# Design review of a nanobody against a Haladaptatus DUF7344 protein

The target is a DUF7344 domain-containing protein from Haladaptatus, and the sequence shown may be a single domain of it. The site is a largely helical surface with an adjoining loop, mixing aromatic and acidic side chains. All structures and binding effects here are computed, not measured.

Target sequence: MARDTEDTLYDILLDPSLDDDVYRALASRRRRYAVYALMEWDRVSMDELADVLTGWLYASEYRMATPDDRNRLITELRHEHVHMLRKAGLAGYDSSGDGLVLPELAYPVARLLRWARRNEYPN

Starting nanobody: QVQLQESGGGLVQAGGSLRLSCAASGRTKRLLLMGWFRQAPGKEREFVATIDRILDTIYYTDSVKGRFTISRDNAKNTVYLQMNSLKPDDTAVYYCAAAYSAIGGVRFASGYDYWGQGTQVTVSS

This is the structural model for those sequences.
Amino acid sequence: MARDTEDTLYDILLDPSLDDDVYRALASRRRRYAVYALMEWDRVSMDELADVLTGWLYASEYRMATPDDRNRLITELRHEHVHMLRKAGLAGYDSSGDGLVLPELAYPVARLLRWARRNEYPN
Amino acid sequence: QVQLQESGGGLVQAGGSLRLSCAASGRTKRLLLMGWFRQAPGKEREFVATIDRILDTIYYTDSVKGRFTISRDNAKNTVYLQMNSLKPDDTAVYYCAAAYSAIGGVRFASGYDYWGQGTQVTVSS
Repeated sequence: MARDTEDTLYDILLDPSLDDDVYRALASRRRRYAVYALMEWDRVSMDELADVLTGWLYASEYRMATPDDRNRLITELRHEHVHMLRKAGLAGYDSSGDGLVLPELAYPVARLLRWARRNEYPN
Repeated sequence: QVQLQESGGGLVQAGGSLRLSCAASGRTKRLLLMGWFRQAPGKEREFVATIDRILDTIYYTDSVKGRFTISRDNAKNTVYLQMNSLKPDDTAVYYCAAAYSAIGGVRFASGYDYWGQGTQVTVSS
């Protein structure tokens, strides 16, 4: 990994504002991709997020995702992933309660996410 | 409602290069996928390459890996296909395709909602 003083992984990971909740939330590719979608669009509905994640998860497969695949993902999002993202400060509900918004991120968290997005490998 | 306009096709000798462009207009802010399919005479339309908006994840069909490069310009909603080391077997009409979702799979034409009119690429021996 190339080093420079602004974006080295070493400098990012030593920041004390990167607590356990952030690391737990980002341990899942599904949660990371959800955050990247929020970074791209600032706001996504739950349906948009499910469509994007379903497609991404099945992108390398030689079959299309089914409606059942999507419904399982929506269930996982609502029952697990959104909770973990909110606890870590990586997502919030919009004013309607139907969608997610990207909250204001602490600078070290934003640095980690930019690095992770740049270095994310497809499945 | 999205409209796609291809350009850059033409006639080229084997071993040569061409660069295709596809500009998207209309409701483009939430387009997730933009990519390329091709159809040779007498054959079914086949997947060539696609790029996603969120990670710039790139997918190629095997026969073009190492020779073709897809890229994207977010500011212009334009994707490019740089085609190097062209072979006669690359001769086809190339279609730009776009989708709001990858639910139908990135490699299947049925997963794309919008299509351009196509641009002819002809590679002579």

Numbering is sequential along each chain, with no antibody scheme applied. The nanobody's CDR1 and CDR2 loops meet the surface around target Trp41, while CDR3 runs from target Asp51 to the loop containing target Met64. Each round modifies the incumbent, the best design so far. Residues are the binder's unless assigned to the target.

Round 1. Arg53Tyr + Ser101Tyr replaces a CDR2 arginine that lies against target Glu40 and Trp41, forming a salt bridge with the former, and a CDR3 serine touching target Asp51. In simulations, the variant is predicted to bind far less favorably than the incumbent. No reliable pose emerges. The lost charge pair or the added bulk could be responsible.

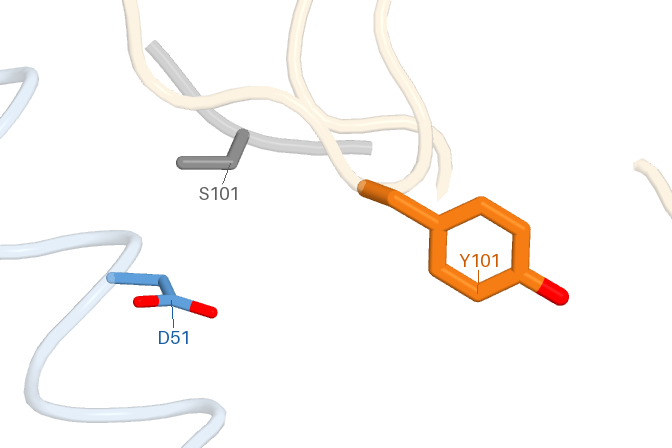
Ser101Tyr near target Asp51, overlaid on the earlier pose, with the old side chain gray, the new one orange and target residues blue. These views use one predicted model apiece and draw its polar contacts as dashes; only those that persist from model to model count as bonds in the text.

Round 2. Ile54Trp + Ile103Pro changes two well-connected residues. Ile54 sits among target Tyr36, Ala37, Trp41 and Val52, its backbone hydrogen-bonded to target Arg117. Ile103 contacts target Asp51, Thr54 and Arg70 and pairs backbones with target Ala65. Benchmarked against the incumbent, the variant ranks far lower for predicted binding. Its placement is uncertain. Tryptophan may crowd the site, and proline lacks the amide hydrogen often used in backbone pairing.

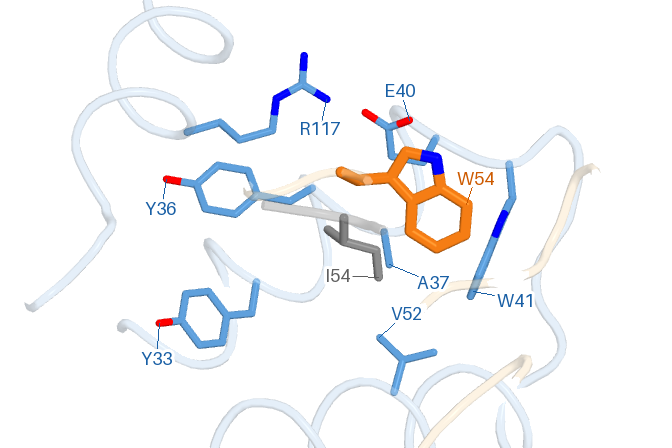
Ile54Trp among target Tyr36, Ala37, Trp41 and Val52.

Round 3. Ile54Gly + Leu55Phe alters the same CDR2 isoleucine and its neighbor, which rests on target Tyr33, Tyr36, Arg117 and Glu120. Set against the incumbent, the variant's computed binding is far inferior. The model cannot place it convincingly. Glycine plausibly empties a hydrophobic space that the adjacent ring cannot fill.

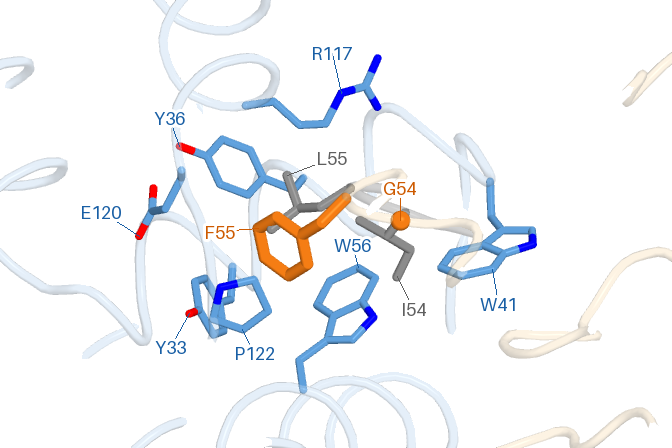
Ile54Gly and Leu55Phe near target Tyr33, Tyr36 and Trp41.

Round 4. Ser101Asp + Ile103Val + Gly104Asp changes the serine at target Asp51, the isoleucine at target Thr54 and Arg70, and a glycine grazing target Met64. The variant is expected to bind much less tightly than the incumbent. No dependable complex forms. Repulsion between the new carboxylates and target Asp51 is one possible cause.

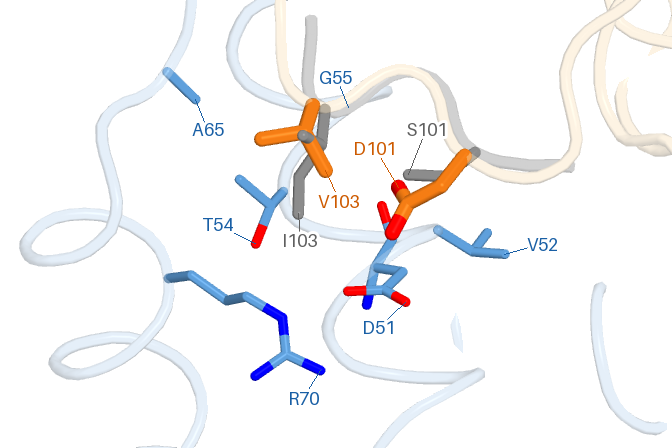
Ser101Asp and Ile103Val near target Asp51, Thr54 and Arg70, overlaid on the earlier pose.

Round 5. Arg30Leu + Ile54Phe replaces Ile54, beside target Tyr36 and Trp41, along with a CDR1 arginine. Arg30 lies on target Trp41, hydrogen-bonds to the target Arg43 backbone and forms a salt bridge with target Glu48. The variant is predicted to bind less favorably than the incumbent. The nanobody docks differently, with Leu30 in the patch around target Ala37, Trp41 and Val52, and Phe54 over by target Tyr33, Trp56 and Pro122. Arginine's polar contacts may help set the original orientation.

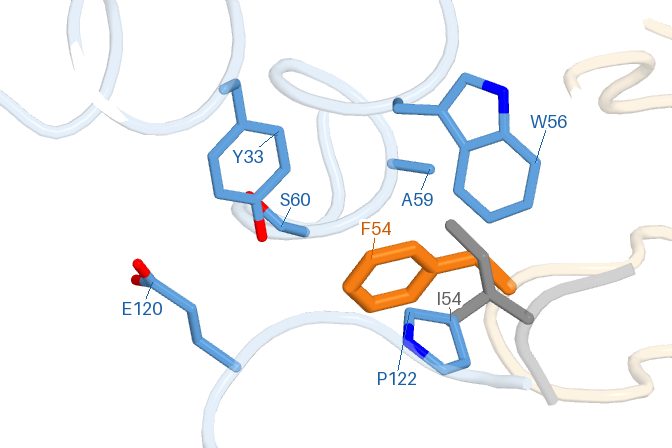
Ile54Phe near target Tyr33, Trp56 and Pro122, with the old binder overlaid on the new pose.

Round 6. Ile54Glu + Ala102Val changes the isoleucine in that hydrophobic patch and a CDR3 alanine resting on target Gly55. Predicted binding ranks far below the incumbent's. The pose is unresolved. Burying a carboxylate is probably costly, and branched valine may fit poorly against the target helix.

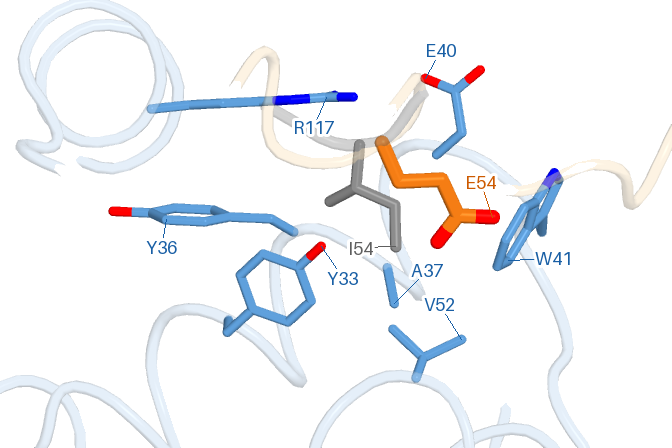
Ile54Glu near target Tyr36, Glu40 and Trp41, overlaid on the earlier pose.

Round 7. Ile54Leu + Arg107Lys makes two conservative replacements, one against target Tyr36 and Trp41, the other in slight contact with target Ala59. Set against the incumbent, modelled binding is far inferior. No credible pose results. Isoleucine's exact shape or arginine's guanidinium group may matter, but the starting contacts do not explain so large a loss.

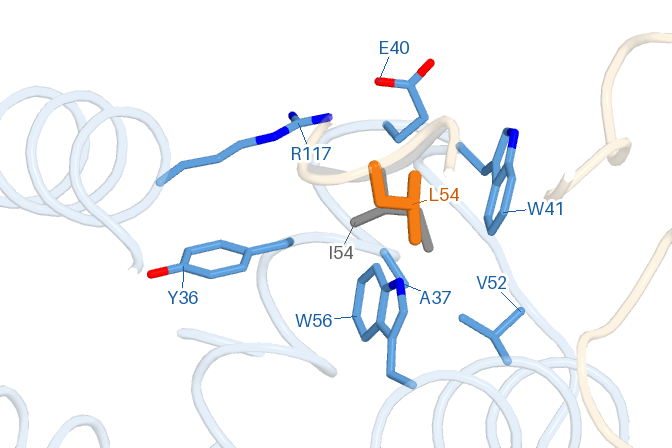
Ile54Leu among target Tyr36, Ala37, Trp41 and Val52.

Round 8. Arg30Trp + Leu55Gln replaces the partner of target Glu48 and the leucine on target Tyr33 and Tyr36. The variant is expected to bind less tightly than the incumbent. It adopts another pose, with Trp30 among target Tyr33, Tyr36, Trp41 and Trp56, and Gln55 hydrogen-bonded to the target Ala59 backbone. As in round 5, a hydrophobic residue 30 seems drawn to the patch that CDR2 otherwise occupies.

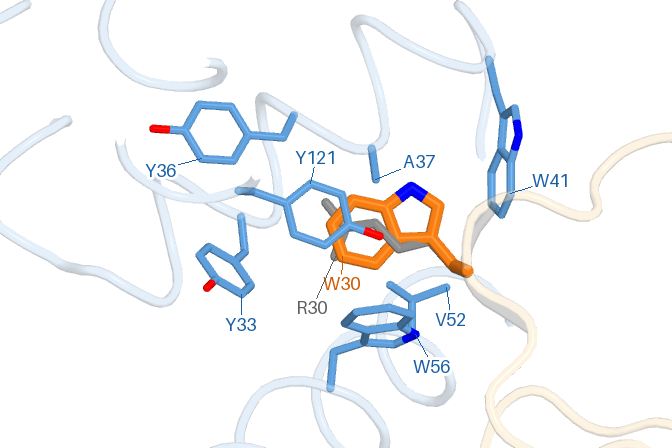
Arg30Trp among target Tyr33, Tyr36, Trp41 and Trp56, with the old binder overlaid on the new pose.

Round 9. Asp52Val + Arg53Trp + Gly104Gln changes the arginine paired with target Glu40 and two residues that only brush target Trp56 and Met64, respectively. In simulations, the variant is predicted to bind less favorably than the incumbent. The new valine packs against target Trp56 and the glutamine against target Met64, but Trp53 finds no stable partner. The added packing apparently cannot repay the loss of arginine's contacts.

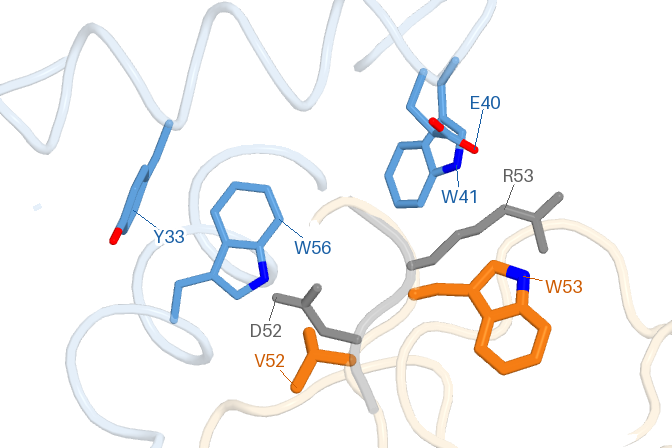
Asp52Val and Arg53Trp near target Glu40, Trp41 and Trp56.

Round 10. Ala102Arg + Phe108His replaces the alanine on target Gly55 and a CDR3 ring lying across target Tyr62, Arg63 and Met64. Benchmarked against the incumbent, predicted binding ranks far lower. The complex is poorly defined. Arginine may be too large for so close an approach to the helix, though histidine could also contribute.

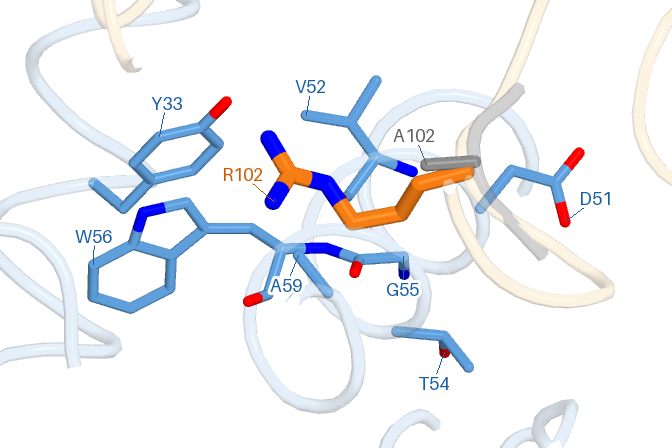
Ala102Arg near target Gly55 and Trp56, overlaid on the earlier pose.

Round 11. Tyr100Pro + Ser101Asn + Ala102Ser changes a tyrosine with no persistent target contact and the residues touching target Asp51 and Gly55. Set against the incumbent, computed binding is superior, and all three replacements carry forward. Ser102 keeps the target Gly55 contact and hydrogen-bonds to the backbone of target Gly55 and Trp56. Asn101 touches target Asp51 and Val52, Pro100 grazes the latter, and Thr57 leaves target Pro122. A small hydroxyl plausibly suits this exposed backbone, and proline may stiffen the loop, but their shares cannot be separated.

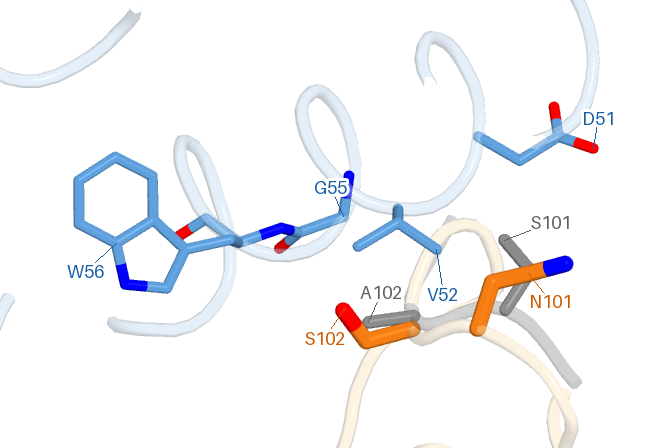
Ser101Asn and Ala102Ser beside target Asp51, Val52, Gly55 and Trp56.

Round 12. Asn101Gly + Ile103Leu replaces the asparagine on target Asp51 and Val52 and the isoleucine on target Thr54 and Arg70. The variant is expected to bind less tightly than the incumbent. Gly101 scarcely reaches target Asp51, Leu103 keeps only its backbone bond to target Ala65, and Ser102 loses both hydrogen bonds. Although Leu32 gains contact with target Val52, the flanking side chains appear necessary to seat the serine.

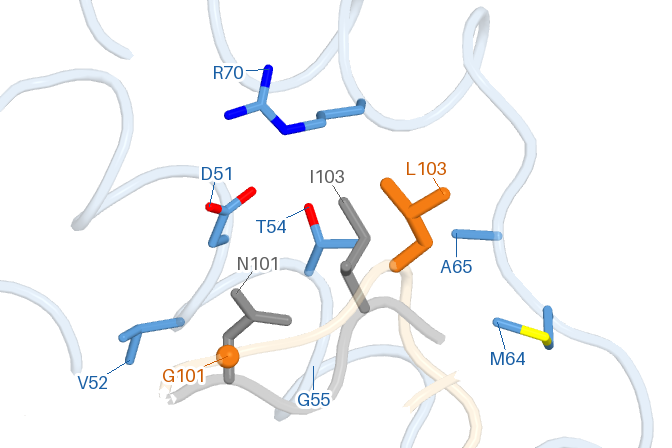
Asn101Gly and Ile103Leu near target Asp51, Thr54 and Arg70.

Round 13. Phe108Leu + Asp113Ala changes the ring on target Tyr62, Arg63 and Met64 and a CDR3 aspartate with no lasting target contact. The variant is predicted to bind more favorably than the incumbent, so both replacements are kept. Leu108 touches only target Arg63, and Ala113 stays off the target, so the contacts do not explain the gain. Easier loop packing or one less negative charge near an acidic surface might.

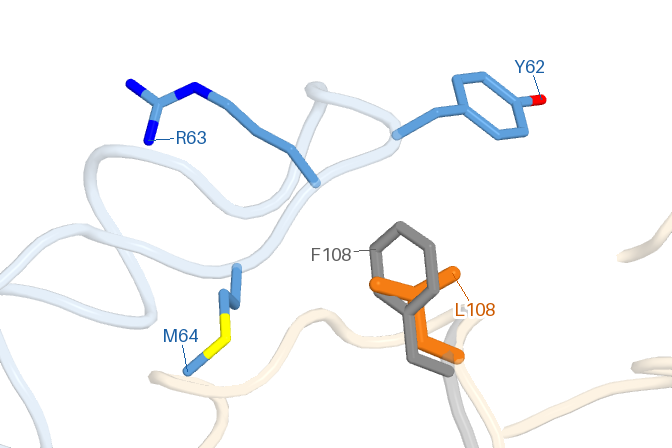
Phe108Leu beside target Tyr62, Arg63 and Met64.

Round 14. Asn101Ser + Ile103Tyr restores the original serine at target Asp51 and Val52 and puts a ring where isoleucine meets target Thr54 and Arg70. Predicted binding ranks about equal to that of the incumbent, which stays. Ser101 holds both contacts, and Tyr103 spreads across target Asp51, Thr54, Met64, Ala65 and Arg70. That broader packing may offset the loss of its backbone bond and of Ser102's bond to target Gly55.

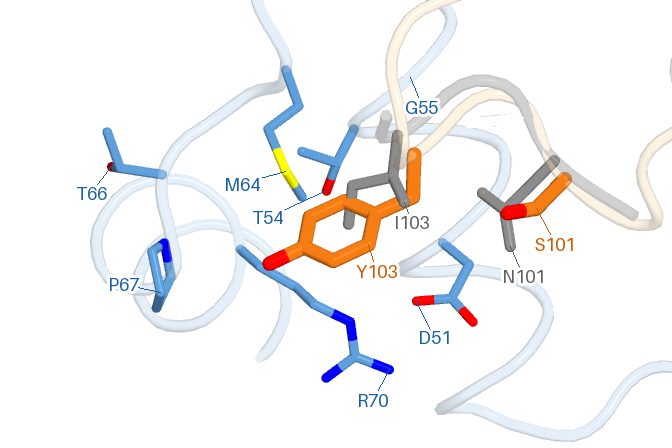
Asn101Ser and Ile103Tyr near target Asp51, Thr54, Met64 and Arg70.

Round 15. Arg53Lys + Ile103Asn + Gly104Val replaces the arginine on target Glu40 and Trp41, the isoleucine on target Thr54 and Arg70, and the glycine near target Met64. Set against the incumbent, modelled binding is far inferior. Lys53 keeps the salt bridge but not the packing, Asn103 loses target Arg70, and Val104 meets target Met64. Ser102 loses both hydrogen bonds, suggesting that CDR3 has shifted.

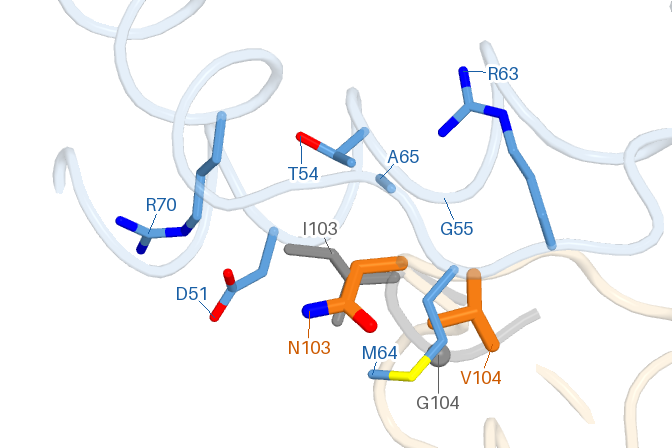
Ile103Asn and Gly104Val near target Thr54, Met64 and Arg70.

Round 16. Arg30Gly + Ile54Val + Gly104Tyr changes the partner of target Glu48, the isoleucine now touching target Tyr33, Tyr36, Ala37, Glu40 and Trp41, and the glycine by target Met64. The variant is expected to bind much less tightly than the incumbent. No trustworthy pose is found. Trimming two anchors while enlarging the glycine offers several possible causes.

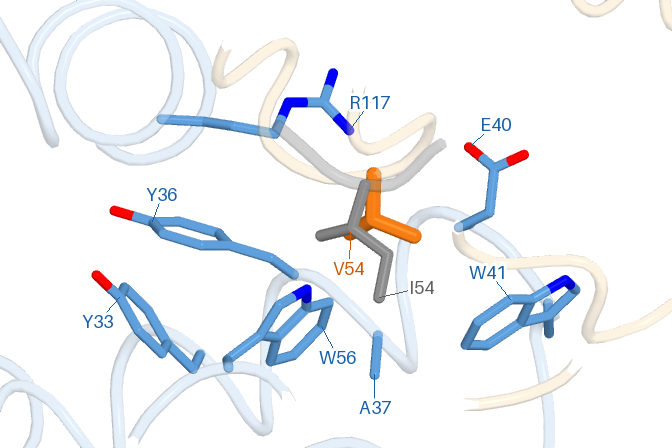
Ile54Val among target Tyr33, Tyr36, Ala37 and Trp41.

Round 17. Asn101Leu + Gly104Asn replaces the residue on target Asp51 and Val52 and the glycine skimming target Met64. In simulations, the variant is predicted to bind far less favorably than the incumbent. Leu101 contacts target Trp41, Glu48 and Val52, while Asn104 packs against target Met64 and hydrogen-bonds to the target Ala65 backbone. These contacts probably come at the cost of the loop's position, since Ser102 again loses both bonds.

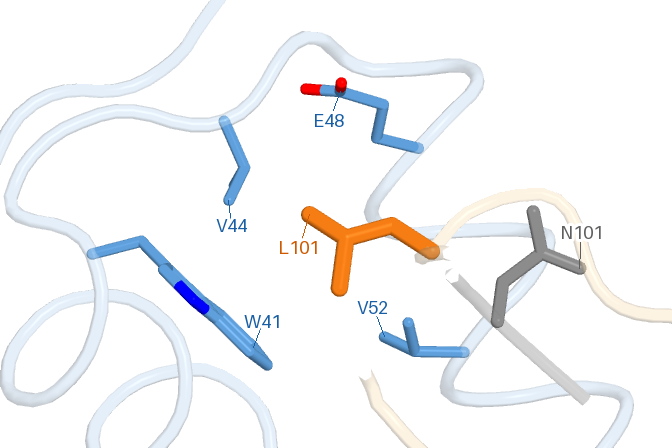
Asn101Leu near target Trp41, Glu48 and Val52, with the old binder overlaid on the new pose.

Round 18. Ile103Gln + Gly105Ile changes the isoleucine on target Thr54 and Arg70 and a glycine just reaching target Arg63 and Met64. Benchmarked against the incumbent, predicted binding ranks far lower. Gln103 keeps the backbone pairing but packs against target Met64 instead, and Ile105 meets target Arg63. Ser102 loses its bond to target Trp56, and Val106 and Arg107 lose target Ala59, consistent with a distorted loop.

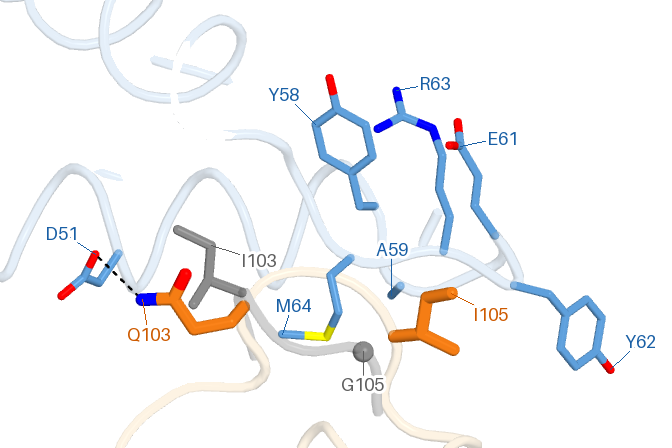
Ile103Gln and Gly105Ile near target Asp51, Arg63 and Met64.

The best design is the round 13 variant, carrying Tyr100Pro + Ser101Asn + Ala102Ser + Phe108Leu + Asp113Ala, all in CDR3. Its interface is modelled with confidence, and its predicted binding is far better than the starting nanobody's.

Final nanobody: QVQLQESGGGLVQAGGSLRLSCAASGRTKRLLLMGWFRQAPGKEREFVATIDRILDTIYYTDSVKGRFTISRDNAKNTVYLQMNSLKPDDTAVYYCAAAPNSIGGVRLASGYAYWGQGTQVTVSS

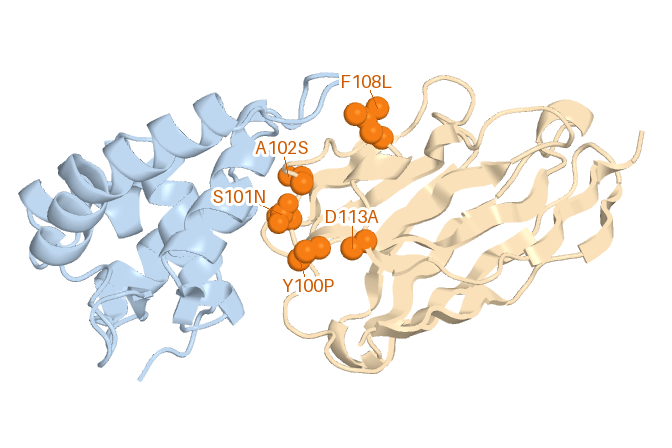
The final complex, with the target pale blue, the binder pale orange and the side chains that differ from the start as orange spheres.

Since every round combines replacements, preferences at single positions remain inferences. In CDR1 and CDR2, the predictions favor keeping Arg30 and Arg53, which both pack against target Trp41 and pair with target Glu48 and Glu40, respectively. They also favor Ile54 and Leu55 against target Tyr33 and Tyr36. Every variant lacking Ile54 fares worse, even with leucine or valine there.

In CDR3, the predictions favor a small, neutral, polar residue at 101 and serine at 102, bonded to the backbone of target Gly55 and Trp56. Position 103 needs to pack against target Thr54 and Arg70, as isoleucine and tyrosine do. Leucine suffices at 108, beside an Arg107 that hydrogen-bonds to target Ala59 and Tyr62. The changes to avoid, on these predictions, are hydrophobic residues at 30, aromatics at 53, added negative charge near target Asp51, bulk at 102, side chains on Gly104 or Gly105, and new contacts that unseat Ser102.